Mutational series of a minibinder against a TIGR04540 family protein

The target was a TIGR04540 family protein from Eubacteriales, or possibly one domain of it.

Target sequence: MNILKNPTTVKSLAAQIIKACDSYIGLKMPEKQLKELITYYASQHGEKLFSHNGLNPTIQNRIGKKRSELVNIMLLGFQTKLWG

Starting binder sequence: SLSPAKRARRARRRERQAPRRRAANEENKKIGPRHLALARSILETQGDKLSDAEKAHTIRMALFFYFLLTDDSEEWITLQDDAEEDADEELDD

Folding the sequences together gives this model.
Amino acid sequence: MNILKNPTTVKSLAAQIIKACDSYIGLKMPEKQLKELITYYASQHGEKLFSHNGLNPTIQNRIGKKRSELVNIMLLGFQTKLWG
Amino acid sequence: SLSPAKRARRARRRERQAPRRRAANEENKKIGPRHLALARSILETQGDKLSDAEKAHTIRMALFFYFLLTDDSEEWITLQDDAEEDADEELDD
């Protein structure tokens, strides 16, 4: 629960995503809570979370392949159809 | 570009963290199969009540946890620790 909702830098955002993903994987956070947080970051911090081709490569490098895949899964409805 | 002193410090930290990595790996061995079993159970017992999208999501999560169990789990701990030290990686433009 010590996860910043409004990190101000890409570095800080990546750190929060690590905390959230690891909490979910360790069964300390339900999937619904993870999805809501990641969706919130996508909607409110999209300029940090995304590049023009998907997830920001800096985020991907910082959080790793496994957490990047989990984030992509959480955003499938969001990324596939941002318009609907 | 790590100096010799930085490499030695990182190696020392990795050695001190070995028990933590071992405990995390053992926990993952217990948690991953439970996620897979839950996904199978959901599909078998509630499949006729799930939409196609909900079924697809359940399958994606099962595949994710299967790959999680068969991939290098030490990466997570290393990246977590390195993220606090290597915060100055070039930011996206």
């Amino acid at each position: 629960m010590n996860i910043l909702k409004n990190p101000t830098t890409v570095k800080s955002l990546a750190a929060q995503i690590i905390k959230a993903c690891d909490s979910y994987i360790g069964l300390k956070m339900p999937e619904k809570q993870l999805k809501e947080l990641i969706t919130y970051y996508a909607s409110q911090h999209g300029e940090k979370l995304f590049s023009h081709n998907g997830l920001n490569p800096t985020i991907q490098n910082r959080i790793g392949k496994k957490r990047s895949e989990l984030v992509n899964i959480m955003l499938l409805g969001f990324q596939t159809k941002l318009w609907g | 570009s790590l100096s010799p002193a930085k490499r030695a410090r990182r190696a020392r930290r990795r050695e001190r963290q070995a028990p933590r990595r071992r405990a995390a790996n053992e926990e993952n061995k217990k948690i991953g199969p439970r996620h897979l079993a839950l996904a199978r159970s959901i599909l078998e017992t509630q499949g006729d009540k799930l939409s196609d999208a909900e079924k697809a999501h359940t399958i994606r999560m099962a595949l994710f946890f299967y790959f999680l169990l068969t991939d290098d789990s030490e990466e997570w701990i290393t990246l977590q620790d390195d993220a606090e030290e290597d915060a100055d990686e070039e930011l996206d433009d």

All structures and binding effects described here were predicted by computation, and none was measured.

1. Mutating binder His57 to Phe made the design less likely to bind, by the model. In the starting design, this helix 2 histidine donated a hydrogen bond to target Glu31. The variant could not be placed reliably on the target, so its contacts were unknown, but a bulky nonpolar ring may have been a poor neighbour for the carboxylate. The starting sequence remained the working design.

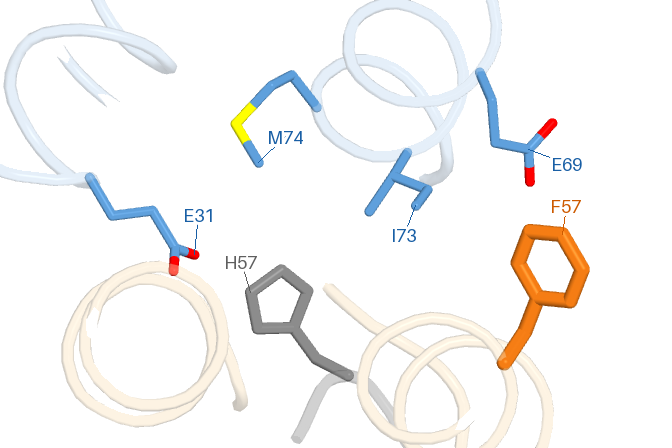
Binder His57 to Phe, overlaid on the earlier pose, with the old side chain in gray, the new one in orange and target Glu31, Glu69, Ile73 and Met74 in blue. Here and below, any dashes link polar atoms that lie close in one sampled model; the text counts only contacts that most of the models share.

2. Ile31 to Ala, in binder helix 1, left the predicted likelihood of binding about the same. Isoleucine had touched target Gly26 and Leu27; alanine reached only Leu27, while binder His35 gained contact with target Tyr24. The larger side chain therefore seemed to add little. The mutation was not kept.

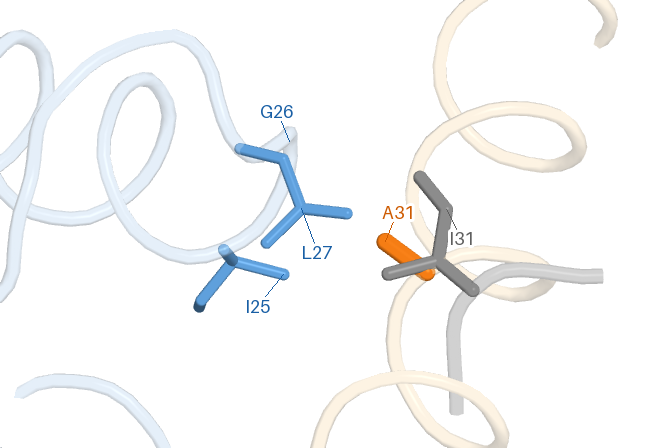
Binder Ile31 to Ala, beside target Ile25, Gly26 and Leu27.

3. With Phe67 changed to Glu in helix 2, the binder was predicted to be more likely to bind. Phenylalanine had made no consistent target contact, and glutamate lay near target Glu69, a pairing of like charges that did not explain the gain. Elsewhere, binder His35 met target Tyr24 and binder Gln80 met target Lys19, so the benefit may have been indirect. This variant became the working design.

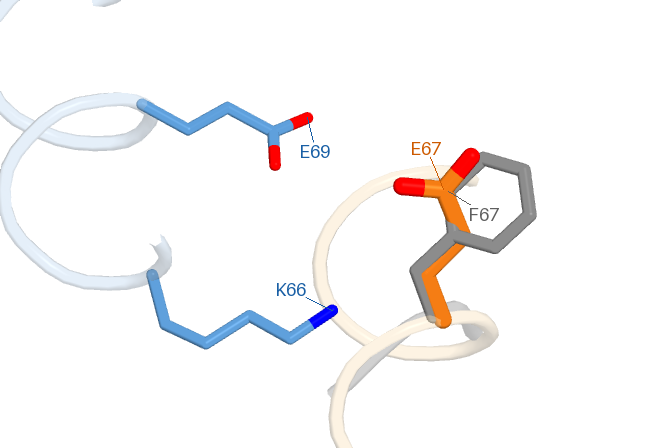
Binder Phe67 to Glu, with target Lys66 and Glu69.

4. Arg60 to Phe, also in binder helix 2, made binding far less likely in the model. Arginine had rested against target Ile73 and Leu76, whereas the variant had no well-defined binding mode. Arginine can lay its flexible stem on nonpolar residues while keeping its charged tip in water, an arrangement that a rigid ring perhaps could not reproduce. Arg60 was retained.

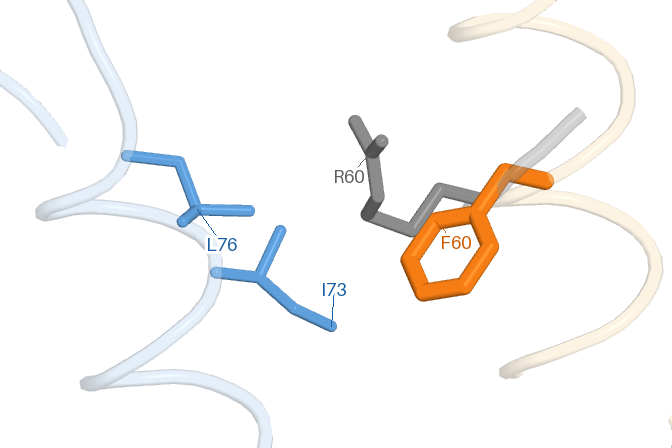
Binder Arg60 to Phe, with target Ile73 and Leu76.

5. When binder Leu68 was mutated to Pro, the modelled likelihood of binding fell sharply. The leucine, in helix 2, had contacted target Ile25 and Lys66, and no dependable complex was obtained with proline. Proline lacks the amide hydrogen needed for helical hydrogen bonding, so it probably distorted the helix as well as removing nonpolar surface. The working design was unchanged.

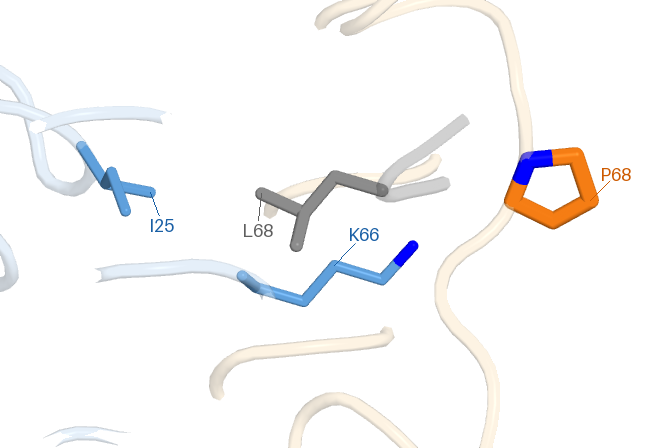
Binder Leu68 to Pro, overlaid on the earlier pose, with target Ile25 and Lys66.

6. The variant carrying Gln80 to Phe in binder helix 3 was much less likely to bind, by the model. Glutamine had lain against Lys19 on a target helix, while the variant's position on the target was uncertain. An aromatic ring may have been too large or too nonpolar for a site beside lysine. Gln80 was kept.

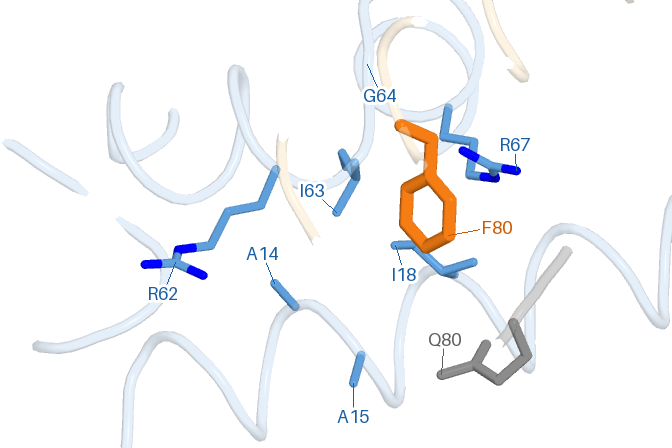
Binder Gln80 to Phe, overlaid on the earlier pose, with target residues including Ala15, Ile18, Arg62 and Arg67.

7. Changing Trp76 to Gln, in the binder loop between helices 2 and 3, greatly lowered the predicted chance of binding. Tryptophan had pressed against target Ile25 and Lys66 and formed a backbone hydrogen bond with target Arg67. No reliable arrangement emerged for the variant. Glutamine offers the same backbone groups, which suggested that the broad indole surface was what mattered. The mutation was discarded.

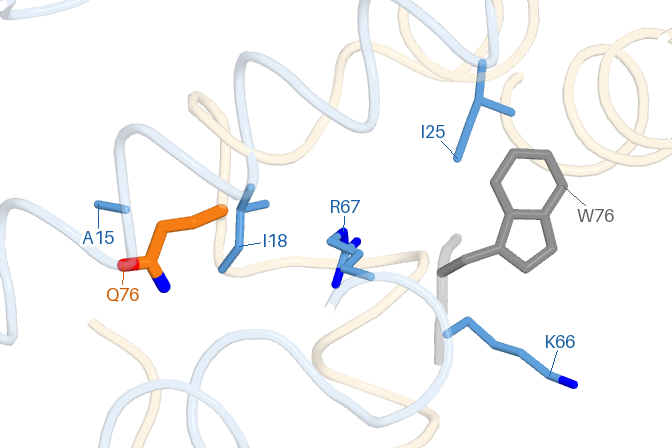
Binder Trp76 to Gln, overlaid on the earlier pose, with target Ala15, Ile18, Ile25, Lys66 and Arg67.

8. Binder Ile31 to Arg gave a variant that the model judged far less likely to bind. Isoleucine had sat against target Gly26 and Leu27, where a helix gives way to a loop, and the arginine variant found no clear placement. Since alanine had been tolerated, the added length or positive charge was a likelier cause than the loss of isoleucine. Ile31 stayed in the working design.

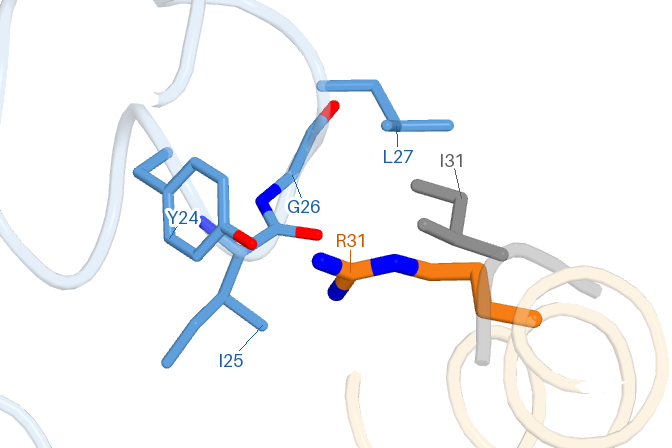
Binder Ile31 to Arg, overlaid on the earlier pose, with target Tyr24, Ile25, Gly26 and Leu27.

9. Ala87 to Glu, in binder helix 3, made predicted binding less likely. Alanine had touched target Lys11, so glutamate might have been expected to form a salt bridge, but the modelled complex was too uncertain to show its contacts. The result remained unexplained, although crowding or repulsion within this already acidic part of the binder was possible. Alanine was retained.

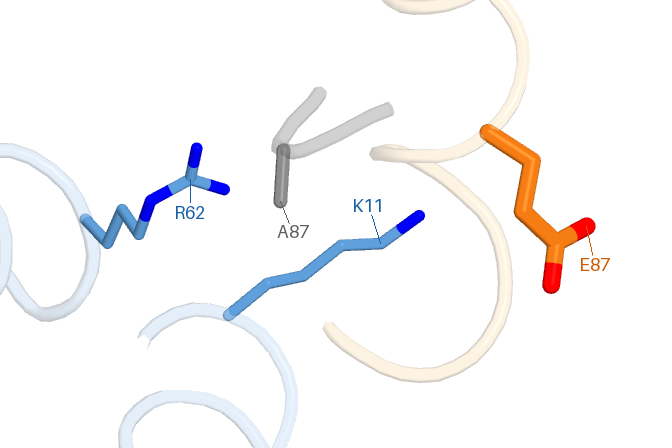
Binder Ala87 to Glu, overlaid on the earlier pose, with target Lys11 and Arg62.

10. After mutation of Phe65 to Leu in helix 2, the binder was far more likely to bind, by the model. Phenylalanine had contacted target Tyr24 and Ile25; leucine kept Tyr24, and binder Leu69 now met Ile25. Binder His35 lost contact with target Tyr24, binder Met61 left target Met74, and binder Glu67 no longer lay near target Glu69. The smaller hydrophobic side chain may have let the helix settle more comfortably and eased the charge repulsion. Leu65 joined Glu67 in the working design.

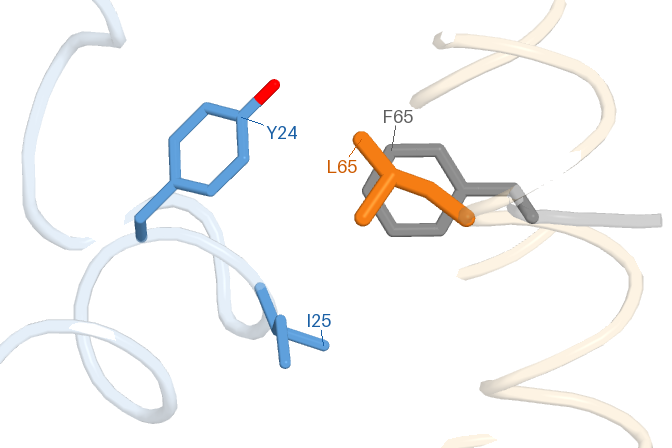
Binder Phe65 to Leu, beside target Tyr24 and Ile25.

11. Leu65 to Trp, at the same binder position, reduced the computed likelihood of binding by a large margin. Leucine had fitted against target Tyr24, but the tryptophan variant had no trustworthy placement. With leucine ranking above both aromatic residues, the site appeared to have too little room for a large, flat ring. Leu65 was kept.

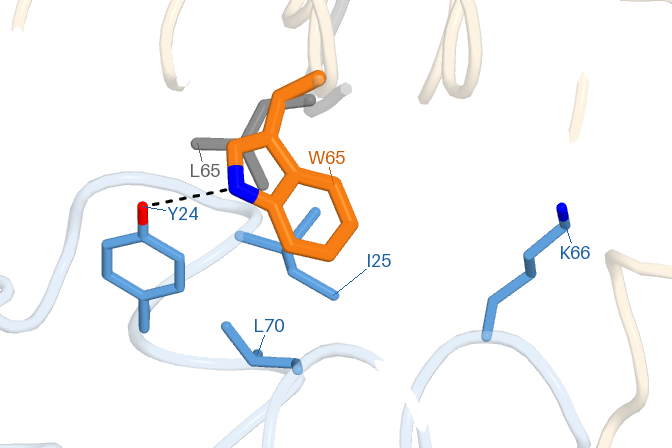
Binder Leu65 to Trp, with target Tyr24, Ile25, Lys66 and Leu70.

12. Binder Leu68 to Pro, now made alongside Leu65, again left the design far less likely to bind in the model. Leu68 had still been in contact with target Ile25 and Lys66, and the variant again gave no well-defined complex. This was consistent with proline disrupting helix 2 in either background. The working design stayed as it was.

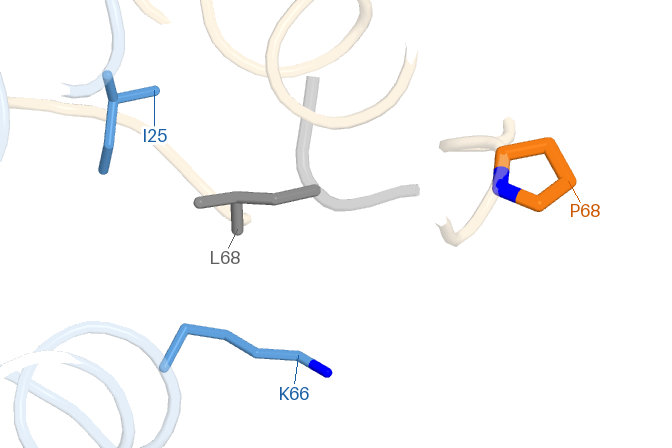
Binder Leu68 to Pro, overlaid on the earlier pose, beside target Ile25 and Lys66.

13. Mutating Asp82 to Leu in binder helix 3 made binding much more likely, as predicted by the model. Aspartate had lacked a consistent target partner, whereas leucine lay against target Arg62, plausibly along the nonpolar stem of its side chain. The binder also shifted: its His35 reached target Ile25, and its Leu68 and Asp71 formed backbone hydrogen bonds with target Lys66. In exchange, binder Ile31, Met61 and Leu68 lost contact with target Leu27, Leu70 and Ile25, respectively. Both the leucine contact and the new seating may have contributed. Leu82 was carried forward.

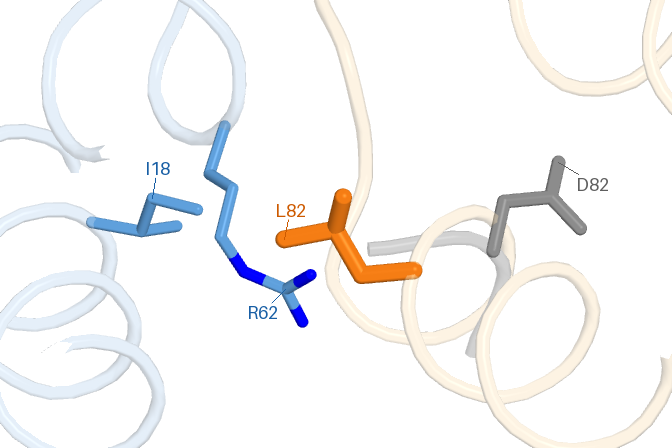
Binder Asp82 to Leu, with the old binder overlaid on the new pose, beside target Ile18 and Arg62.

14. With binder Ile31 mutated to Asn, the variant was about as likely to bind as the working design, by the model. Isoleucine had touched target Gly26, and asparagine touched Ile25 instead. Binder His35 gained contact with target Tyr24 and a hydrogen bond to its backbone, while binder Leu68 met target Glu69. These changes brought no clear advantage, suggesting that position 31 accepted modestly sized residues whether polar or not. The mutation was not adopted.

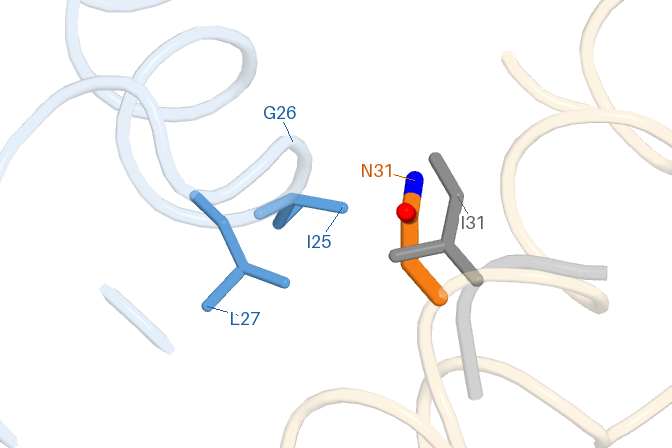
Binder Ile31 to Asn, with target Ile25, Gly26 and Leu27.

15. Binder Leu82 to Gln caused a large drop in the predicted likelihood of binding. Glutamine did not maintain leucine's contact with target Arg62, and the binder moved. Its Ile31, Met61 and Phe64 picked up target Leu27, Leu70 and Lys66, respectively, but its His35 left target Ile25, its Phe64 left target Ile73, and its Leu68 lost the backbone hydrogen bond to target Lys66. Because neutral glutamine, like aspartate, fared much worse than leucine, hydrophobic character seemed to matter here beyond removal of a charge. Leu82 was retained.

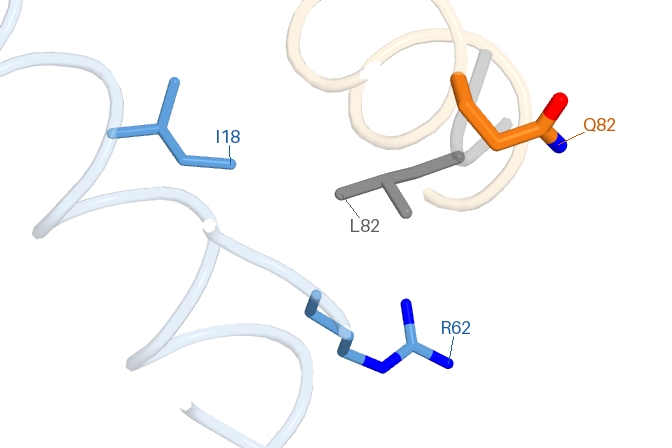
Binder Leu82 to Gln, with target Ile18 and Arg62.

16. His57 to Ser, in binder helix 2, had no appreciable effect on the modelled chance of binding. Histidine had touched and hydrogen-bonded to target Glu31, while serine made no persistent target contact. The hydrogen bond thus appeared dispensable, and the earlier penalty for phenylalanine more probably reflected its bulk or nonpolar character. The working design kept His57.

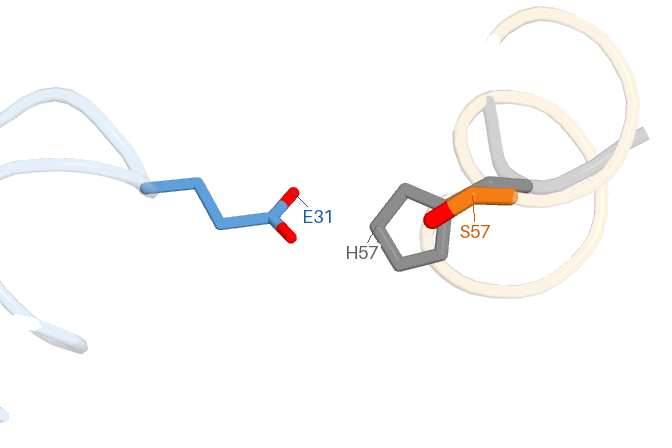
Binder His57 to Ser, beside target Glu31.

The best design of the series was variant 13, which combined Phe65 to Leu, Phe67 to Glu and Asp82 to Leu. By the model, it was far more likely to bind than the starting design, and its interface was predicted with confidence.

Final binder sequence: SLSPAKRARRARRRERQAPRRRAANEENKKIGPRHLALARSILETQGDKLSDAEKAHTIRMALFLYELLTDDSEEWITLQDLAEEDADEELDD

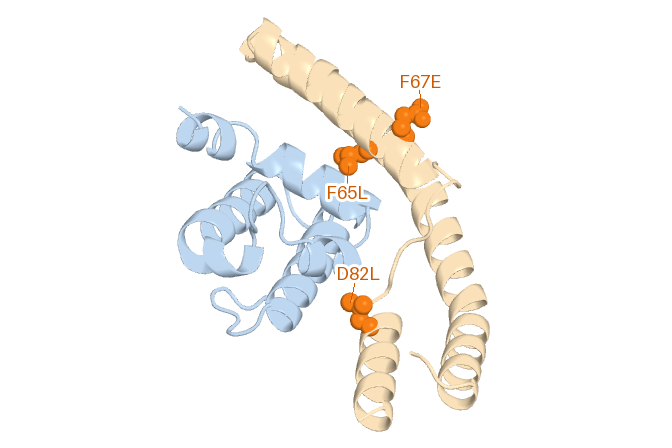
The whole final complex, with the target in pale blue, the binder in pale orange and the side chains that differ from the start as orange spheres.

Overall, the predictions favored a hydrophobic face on binder helix 2, with Met61 and Phe64 against target Ile73, Leu65 against target Tyr24, Leu68 against target Lys66 and Leu69 against target Ile25. In the following loop, binder Trp76 supplied a broad aromatic surface to target Ile25, Lys66 and Arg67. Backbone hydrogen bonds joined binder Leu68, Asp71 and Glu74 to target Lys66, and binder Ile77 to target Arg67, while binder His35 bonded to the backbone of target Ile25. The target's basic residues took both nonpolar and acidic partners. Binder Leu82 lay on target Arg62, and salt bridges linked binder Asp71 to target Lys66, binder Asp86 to target Lys11 and Arg62, and binder Glu89 to target Lys11.

Among the binder positions varied, the predictions favored leucine over aromatic residues at 65, leucine over polar or acidic residues at 82, tryptophan over glutamine at 76 and, for unclear reasons, glutamate over phenylalanine at 67. Positions 31 and 57 tolerated compact replacements. The other substitutions to avoid, by the model, were proline at 68, arginine at 31, glutamate at 87 and phenylalanine at 57, 60 or 80.